Interviewer: The target is a DUF5335 family protein from Oceanospirillaceae, possibly a single domain of it: MADIPIPETEWQSFCEQFSRQHHGWLVSLHQLATAELESASPAALFAGEQPLQEVREGNHAEHAELIITVGEGRDETSFLIEDAIAVYSLRRNDAHRGLRIDNRGGTSTLLEFRVPAAPELLDGLAESER

The starting binder is a nanobody, numbered sequentially rather than by an antibody scheme: QVQLVESGGGLVQAGGSLRLSCAASGRTFSINAMGWFRQAPGKEREFVAAIELRKGSTYYADSVKGRFTISRDNAKNTVYLQMNSLKPEDTAVYYCAASRFYNISTREYHYDYWGQGTQVTVSS

Predicted structure:
């Protein structure tokens, strides 16, 4: 199972498509050191099971920034990932399970989907999007 | 847009107190945190204090801990900085700032909006 890198030249279109396809899906945001991704290291939780509103590029002239907006109404929160250098589509059992965003400062932000249990599971929704 | 208006600055003797206010207007529903920065002549702007508007969590620079208290009145979209035991080193222009974004890379709020500043002068 391998994560799929998204070329930086494609980030804008990827983020637009990702946001449309997953608008309102419950996501969680975690962060940990990039060097510790393959260990059982603790990750800081920034958002737990919140509806996704948008992932987009920021407007910084000198380096890439990504902005993730989760929540609804008054609970809407926007997170800025400064100096982004890589974006990966997270894959588990060939299903798209979220995003990994690395920054120059040596951290990785993980945006991960939550899927309802059967029988409420929309079997085609998450997997048909793959 | 968000506009920030500071008030409460002035001249005070060392050991005295001042209370600064910052009123926010406009699209304030998007603001996650508000805070205070200061800039003394010839120095860089430095962080003083901040408050998260939902959780109420507060943060202080080491140089002001125990002397300054940040608080909020959400009904008025206003934050306050109570400054006690003032020292000549506290002399600066104090700026209110507001943040829409939490910068997850630096683990600090990214301040998007700034007030015009209010002068605080502490005489010895």
């Amino acid at each position: 199972m391998a994560d799929i890198p998204i070329p930086e030249t494609e980030w804008q279109s990827f983020c637009e498509q990702f946001s449309r396809q997953h608008h309102g899906w419950l996501v969680s945001l975690h962060q940990l050191a990039t060097a510790e991704l393959e260990s059982a290291s603790p990750a800081a939780l920034f958002a737990g099971e919140q509806p996704l509103q948008e992932v987009r590029e920021g407007n910084h002239a000198e380096h890439a920034e990504l902005i993730i907006t989760v929540g609804e109404g008054r609970d809407e929160t926007s997170f800025l990932i400064e100096d982004a250098i890589a974006v990966y589509s997270l894959r588990r059992n060939d299903a798209h399970r979220g995003l990994r965003i690395d920054n120059r400062g040596g951290t990785s932000t993980l945006l991960e989907f939550r899927v309802p249990a059967a029988p409420e599971l929309l079997d085609g929704l998450a997997e048909s999007e793959r | 847009q968000v506009q920030l208006v500071e008030s409460g600055g002035g001249l005070v003797q060392a050991g005295g107190s001042l209370r600064l206010s910052c009123a926010a207007s406009g699209r304030t529903f998007s603001i996650n945190a508000m805070g205070w920065f200061r800039q003394a002549p010839g120095k860089e702007r430095e962080f003083v204090a901040a408050i998260e508007l939902r959780k109420g969590s507060t943060y202080y620079a080491d140089s002001v801990k125990g002397r300054f208290t940040i608080s909020r009145d959400n009904a008025k979209n206003t934050v306050y900085l109570q400054m006690n035991s003032l020292k000549p080193e506290d002399t600066a222009v104090y700026y209110c700032a507001a943040s829409r974004f939490y910068n997850i890379s630096t683990r600090e709020y990214h301040y998007d909006y700034w007030g015009q500043g209010t002068q605080v002068t502490v005489s010895s």

Where do they meet?

Designer: The binder's CDR3 runs along a target strand, hydrogen bonding backbone to backbone with Ser78 and Leu80. The target's Phe46, Ile67, Phe79 and Ile81 offer hydrophobic surface, with polar Gln31, Arg56 and Glu82 nearby. CDR2 reaches the target loop around Asp75. Every structure and change in binding here is computed, not measured.

Interviewer: Each trial is compared with the incumbent, the best design so far. Take N103Y, in CDR3.

Designer: The binder's Asn103 rests on the target's Leu80 and hydrogen bonds to Glu82. The swap is predicted to weaken binding. No reliable pose emerges, but losing a polar partner for Glu82 may be the cost.

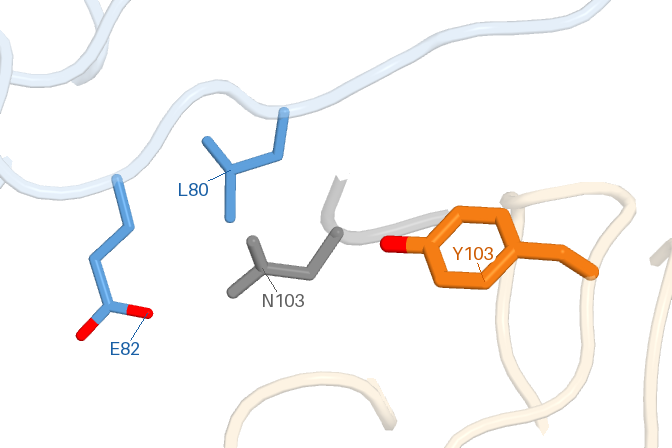
N103Y overlaid on the earlier pose near Leu80 and Glu82, with the old side chain gray, the new one orange and target residues blue. Here and below, any dashes link polar atoms that lie close in one sampled model; the text goes by what most predictions agree on, which may be fewer bonds.

Interviewer: And R107I, further along CDR3?

Designer: Arg107 hydrogen bonds to the target's Gln31 and lies against Phe46. The variant scores below the incumbent, and its placement is uncertain. Isoleucine is hydrophobic, but presumably misses arginine's reach and hydrogen-bonding tip.

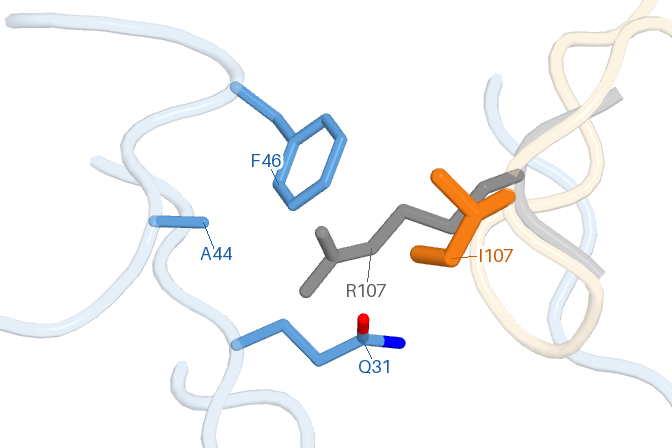
R107I beside the target's Gln31, Ala44 and Phe46.

Interviewer: What about R54H, in CDR2?

Designer: Arg54 touches the target's Asp75 and hydrogen bonds to Thr77. Predicted binding is about unchanged. Histidine's contacts can't be established, though the tie suggests arginine adds little. The starting design stays.

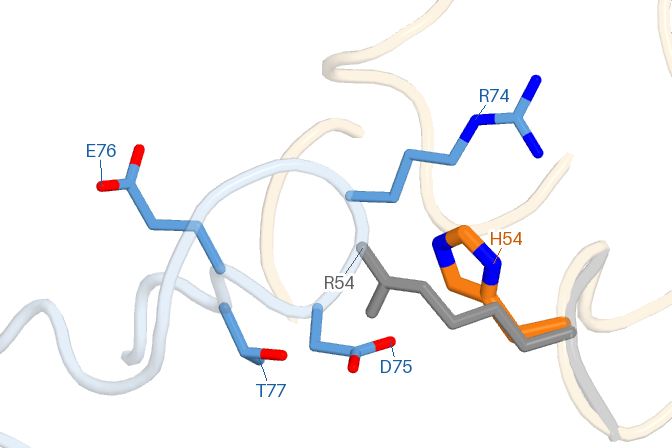
R54H overlaid on the earlier pose, along target residues Arg74 to Thr77.

Interviewer: How do F29I, F101Y and S105T fare together?

Designer: Phe29, in CDR1, has no consistent target contact. In CDR3, Phe101 covers the target's Ile67, Ser78 and Leu80, while Ser105 hydrogen bonds to the target's Asn103 and the backbone of Glu82. This variant is more likely to bind, by the model, and becomes the incumbent.

Tyr101 keeps the ring's packing and adds a hydrogen bond to the target's Arg56. Thr105 preserves serine's contacts, and Ile29 remains uninvolved. The new hydroxyl is a plausible contributor, but no swap is isolated. The binder's Arg100 also now sits near the like-charged Arg56.

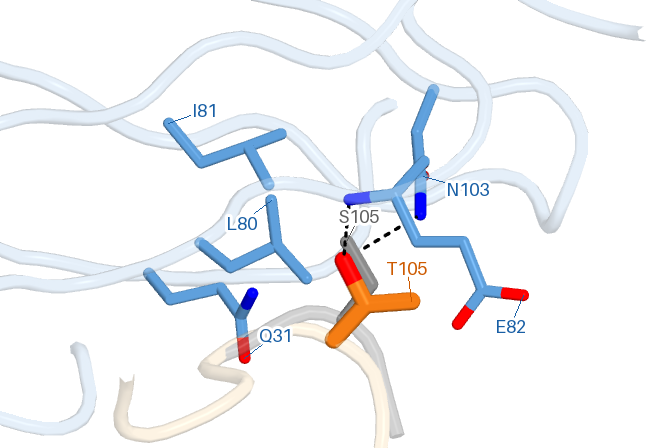
S105T among the target's Gln31, Leu80, Ile81, Glu82 and Asn103.

Interviewer: What does N103Y do in this background?

Designer: The binder's Asn103 still touches the target's Leu80 and bonds to Glu82. The swap scores below the incumbent, with no dependable pose. The neighboring changes apparently don't make up for losing asparagine.

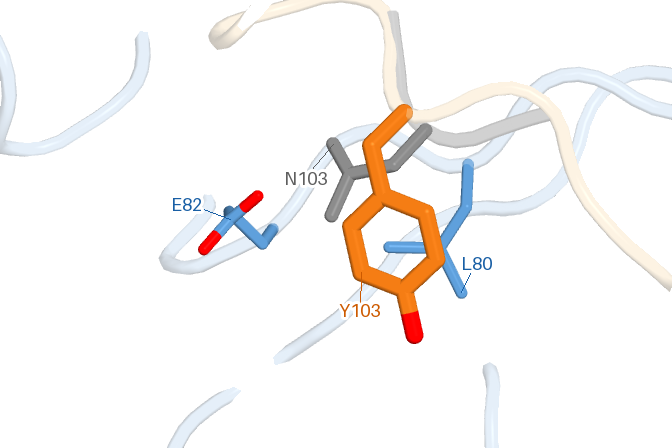
N103Y next to the target's Leu80 and Glu82.

Interviewer: And R54T?

Designer: Arg54 now leans on the target's Arg74. The two designs score about level, so the incumbent stands. Thr54 hydrogen bonds to the backbone of Arg74. With histidine also tolerated, this position seems undemanding.

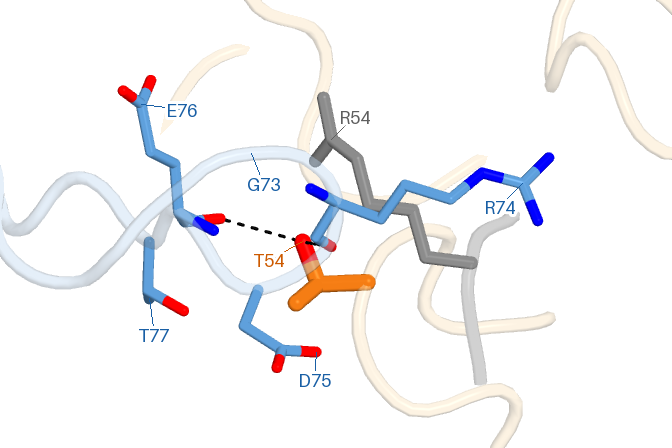
R54T beside the target loop, from Gly73 to Thr77.

Interviewer: Back in CDR3, what happens with I104N?

Designer: Ile104 nestles against the target's Leu29, Phe46 and Ile81, while its backbone bonds to Gln31 and Leu80. Asparagine is predicted to weaken binding sharply. The complex is too uncertain to read, but a polar amide would probably shed water here without finding partners to replace it.

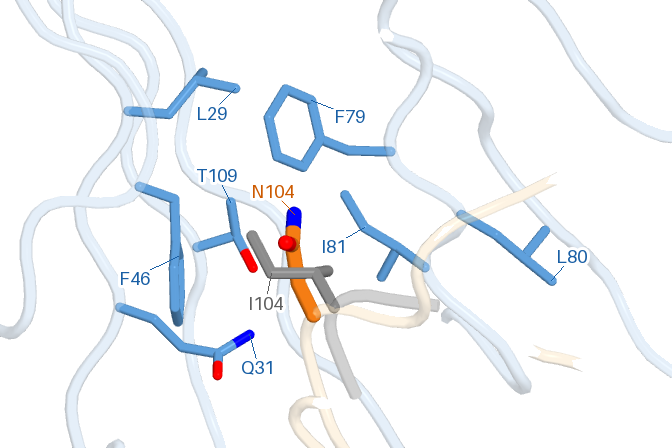
I104N amid the target's Leu29, Gln31, Phe46, Leu80 and Ile81.

Interviewer: Suppose N103Y comes with H110R.

Designer: The binder's Asn103 and His110, both in CDR3, touch the target's Leu80, and the asparagine bonds to Glu82. The pair scores above the incumbent and replaces it.

Tyr103 lies across Leu80 and Glu82, and Arg110 forms a salt bridge with Glu82. The binder's Thr105 gives up its hydrogen bonds and settles against the target's Ile81 and Asn103, while Arg54 gains a bond to the target's Gln50. Since tyrosine without Arg110 scores lower, arginine plausibly takes over Glu82, freeing position 103 for packing. H110R isn't tried alone, so whether tyrosine helps remains open.

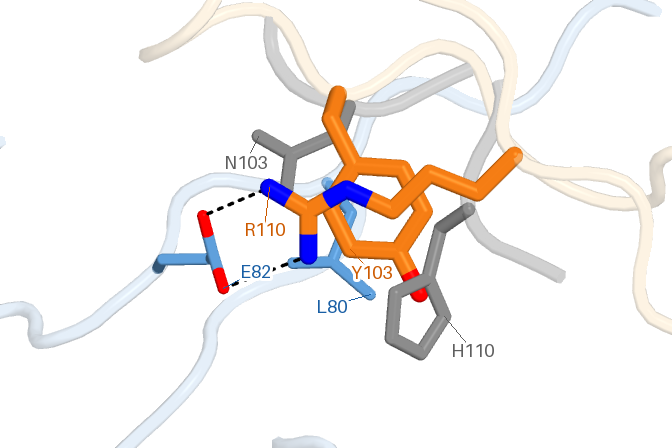
N103Y and H110R with the target's Leu80 and Glu82.

Interviewer: What about T105R?

Designer: Thr105 sits against the target's Ile81 and Asn103. With arginine, the design is less likely to bind, by the model. Yet Arg105 touches the target's Glu82, forms a salt bridge with Asp83 and bonds to the backbone of the target's Arg104. These contacts don't explain the drop. Perhaps exposed polar interactions can't repay the loss of threonine's compact fit.

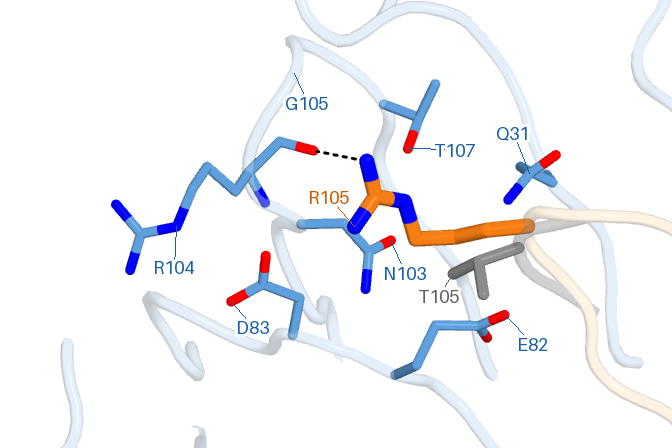
T105R near the target's Glu82, Asp83, Asn103 and Arg104.

Interviewer: How about I104V with R107V?

Designer: The side chain of Ile104 meets the target's Phe46, Phe79 and Ile81, and Arg107 engages Gln31 and Phe46. The variant scores far below the incumbent and has no trustworthy pose. Valine may underfill the hydrophobic patch at 104 and cannot supply the hydrogen bond at 107, but the effects can't be separated.

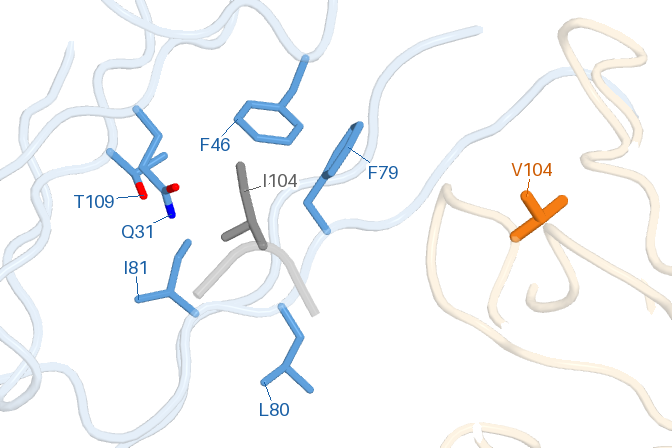
I104V overlaid on the earlier pose, near the target's Phe46, Phe79 and Ile81.

Interviewer: And Y101W, Y102I and T105A together?

Designer: Tyr101 bonds to the target's Arg56 and covers Ile67, Ser78 and Leu80. Tyr102 rests on Phe46 and Phe79 while pairing with the target strand, and Thr105 meets the target's Ile81 and Asn103. Predicted binding weakens greatly, leaving no clear pose. Tryptophan adds bulk and drops the hydroxyl, isoleucine removes an aromatic ring, and alanine offers less surface. Any of these could be responsible.

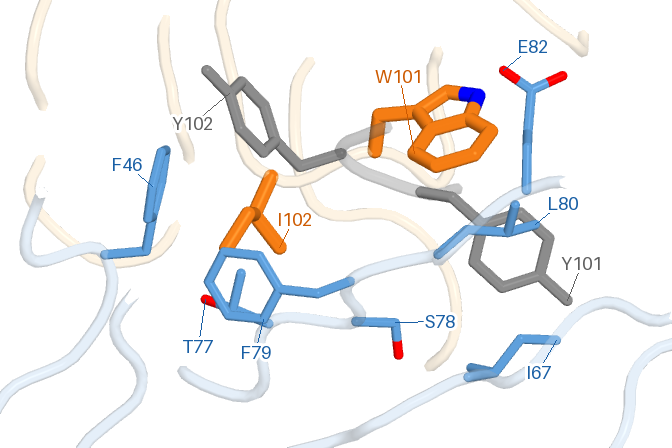
Y101W and Y102I overlaid on the earlier pose, by the target's Phe46, Ile67 and Ser78 to Leu80.

Interviewer: What does K55E do, in CDR2?

Designer: Lys55 makes no lasting contact with the target. Reversing its charge is predicted to strengthen binding, giving a new incumbent. Glu55 makes no lasting contact either, so contacts offer no explanation. An effect on loop shape or longer-range electrostatics is only a guess.

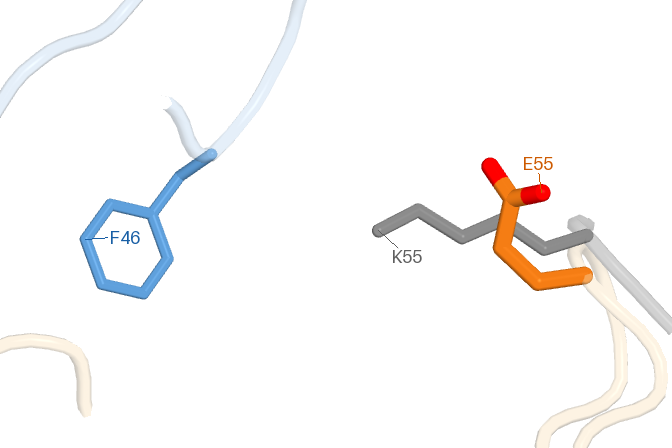
K55E shown with the target's Phe46.

Interviewer: And R107S?

Designer: Arg107 still bonds to the target's Gln31 and lies on Phe46. The serine variant is much less likely to bind, by the model, and can't be placed reliably. Serine can hydrogen bond, but is probably too short to serve both residues.

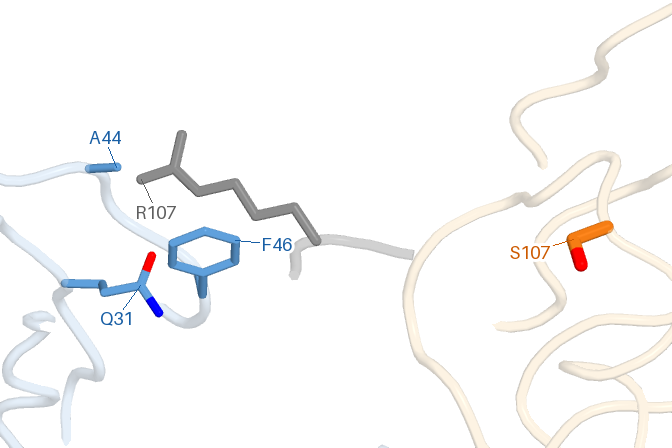
R107S overlaid on the earlier pose, by the target's Gln31, Ala44 and Phe46.

Interviewer: What about R100V, in CDR3?

Designer: Arg100 sits close to the target's Arg56, positive against positive. Valine scores above the incumbent and is carried forward. It only grazes the target's Ser78, so relief of repulsion is a likelier reason than new packing. Elsewhere, the binder's Arg54 trades contact with Asp75 for a bond to the backbone of Glu76, and the binder's Asn32 loses hold of Thr77 and Ser78.

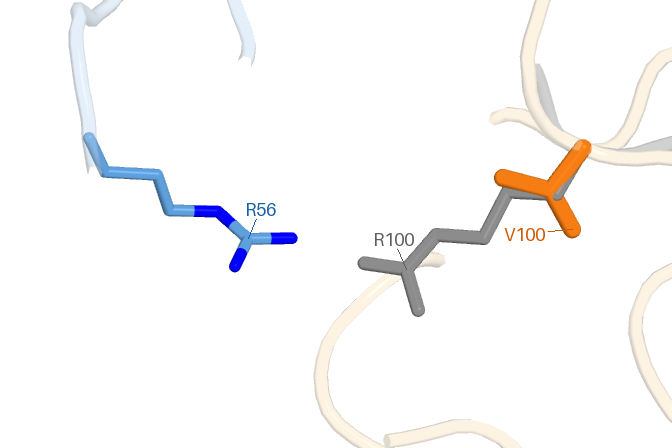
R100V beside the target's Arg56.

Interviewer: And R107P?

Designer: Arg107 retains its contacts with the target's Gln31 and Phe46. Proline is predicted to weaken binding severely, with no settled pose. Like the other replacements here, it lacks arginine's length and polar tip, and it may also distort the loop.

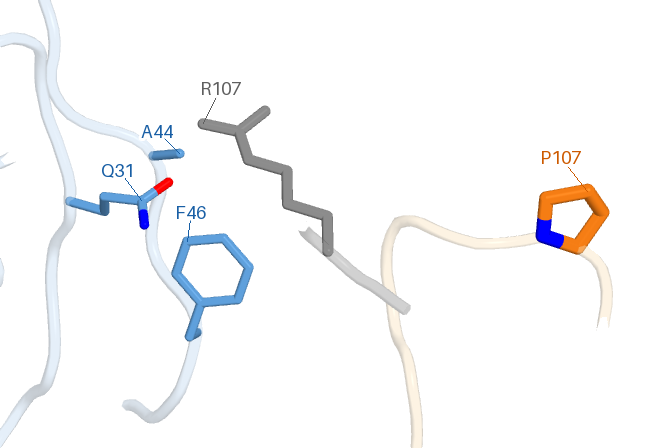
R107P overlaid on the earlier pose, by the target's Gln31, Ala44 and Phe46.

Interviewer: Which design comes out best overall?

Designer: The one carrying F29I, K55E, R100V, F101Y, N103Y, S105T and H110R. It scores far above the start, with a confidently predicted interface: QVQLVESGGGLVQAGGSLRLSCAASGRTISINAMGWFRQAPGKEREFVAAIELREGSTYYADSVKGRFTISRDNAKNTVYLQMNSLKPEDTAVYYCAASVYYYITTREYRYDYWGQGTQVTVSS

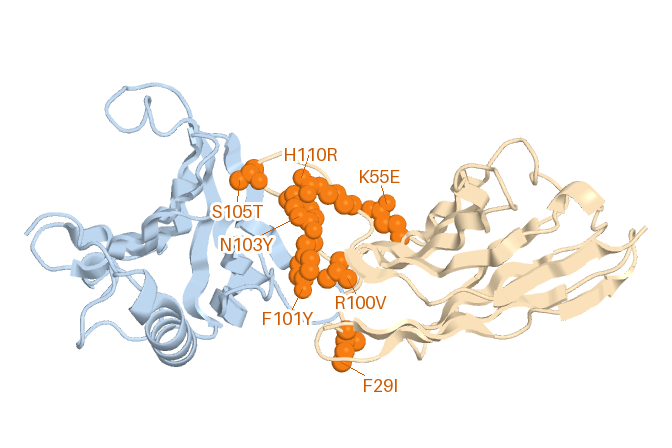
The final complex, with the target pale blue, the binder pale orange and side chains that differ from the start as orange spheres.

Interviewer: So what does this target want from a binder?

Designer: The predictions favor a CDR3 whose backbone, at 102 and 104, pairs with the target's Ser78 and Leu80. Around that, they favor Tyr101 covering Ile67 and reaching Arg56, the ring of Tyr102 on Phe46 and Phe79, and hydrophobic Ile104 against Phe46 and Ile81, though the evidence for both tyrosines comes from combined swaps. Long, polar-tipped Arg107 serves the target's Gln31 and Phe46. The target's Glu82 appears to need a polar partner, with Tyr103 favored only alongside Arg110.

Compact threonine suits binder position 105, uncharged valine suits 100, and glutamate is preferred at 55 for unclear reasons, while 54 is tolerant. The model argues against a polar side chain at 104, a shorter one at 107, and arginine at 105 or at 100, where it faces the target's Arg56.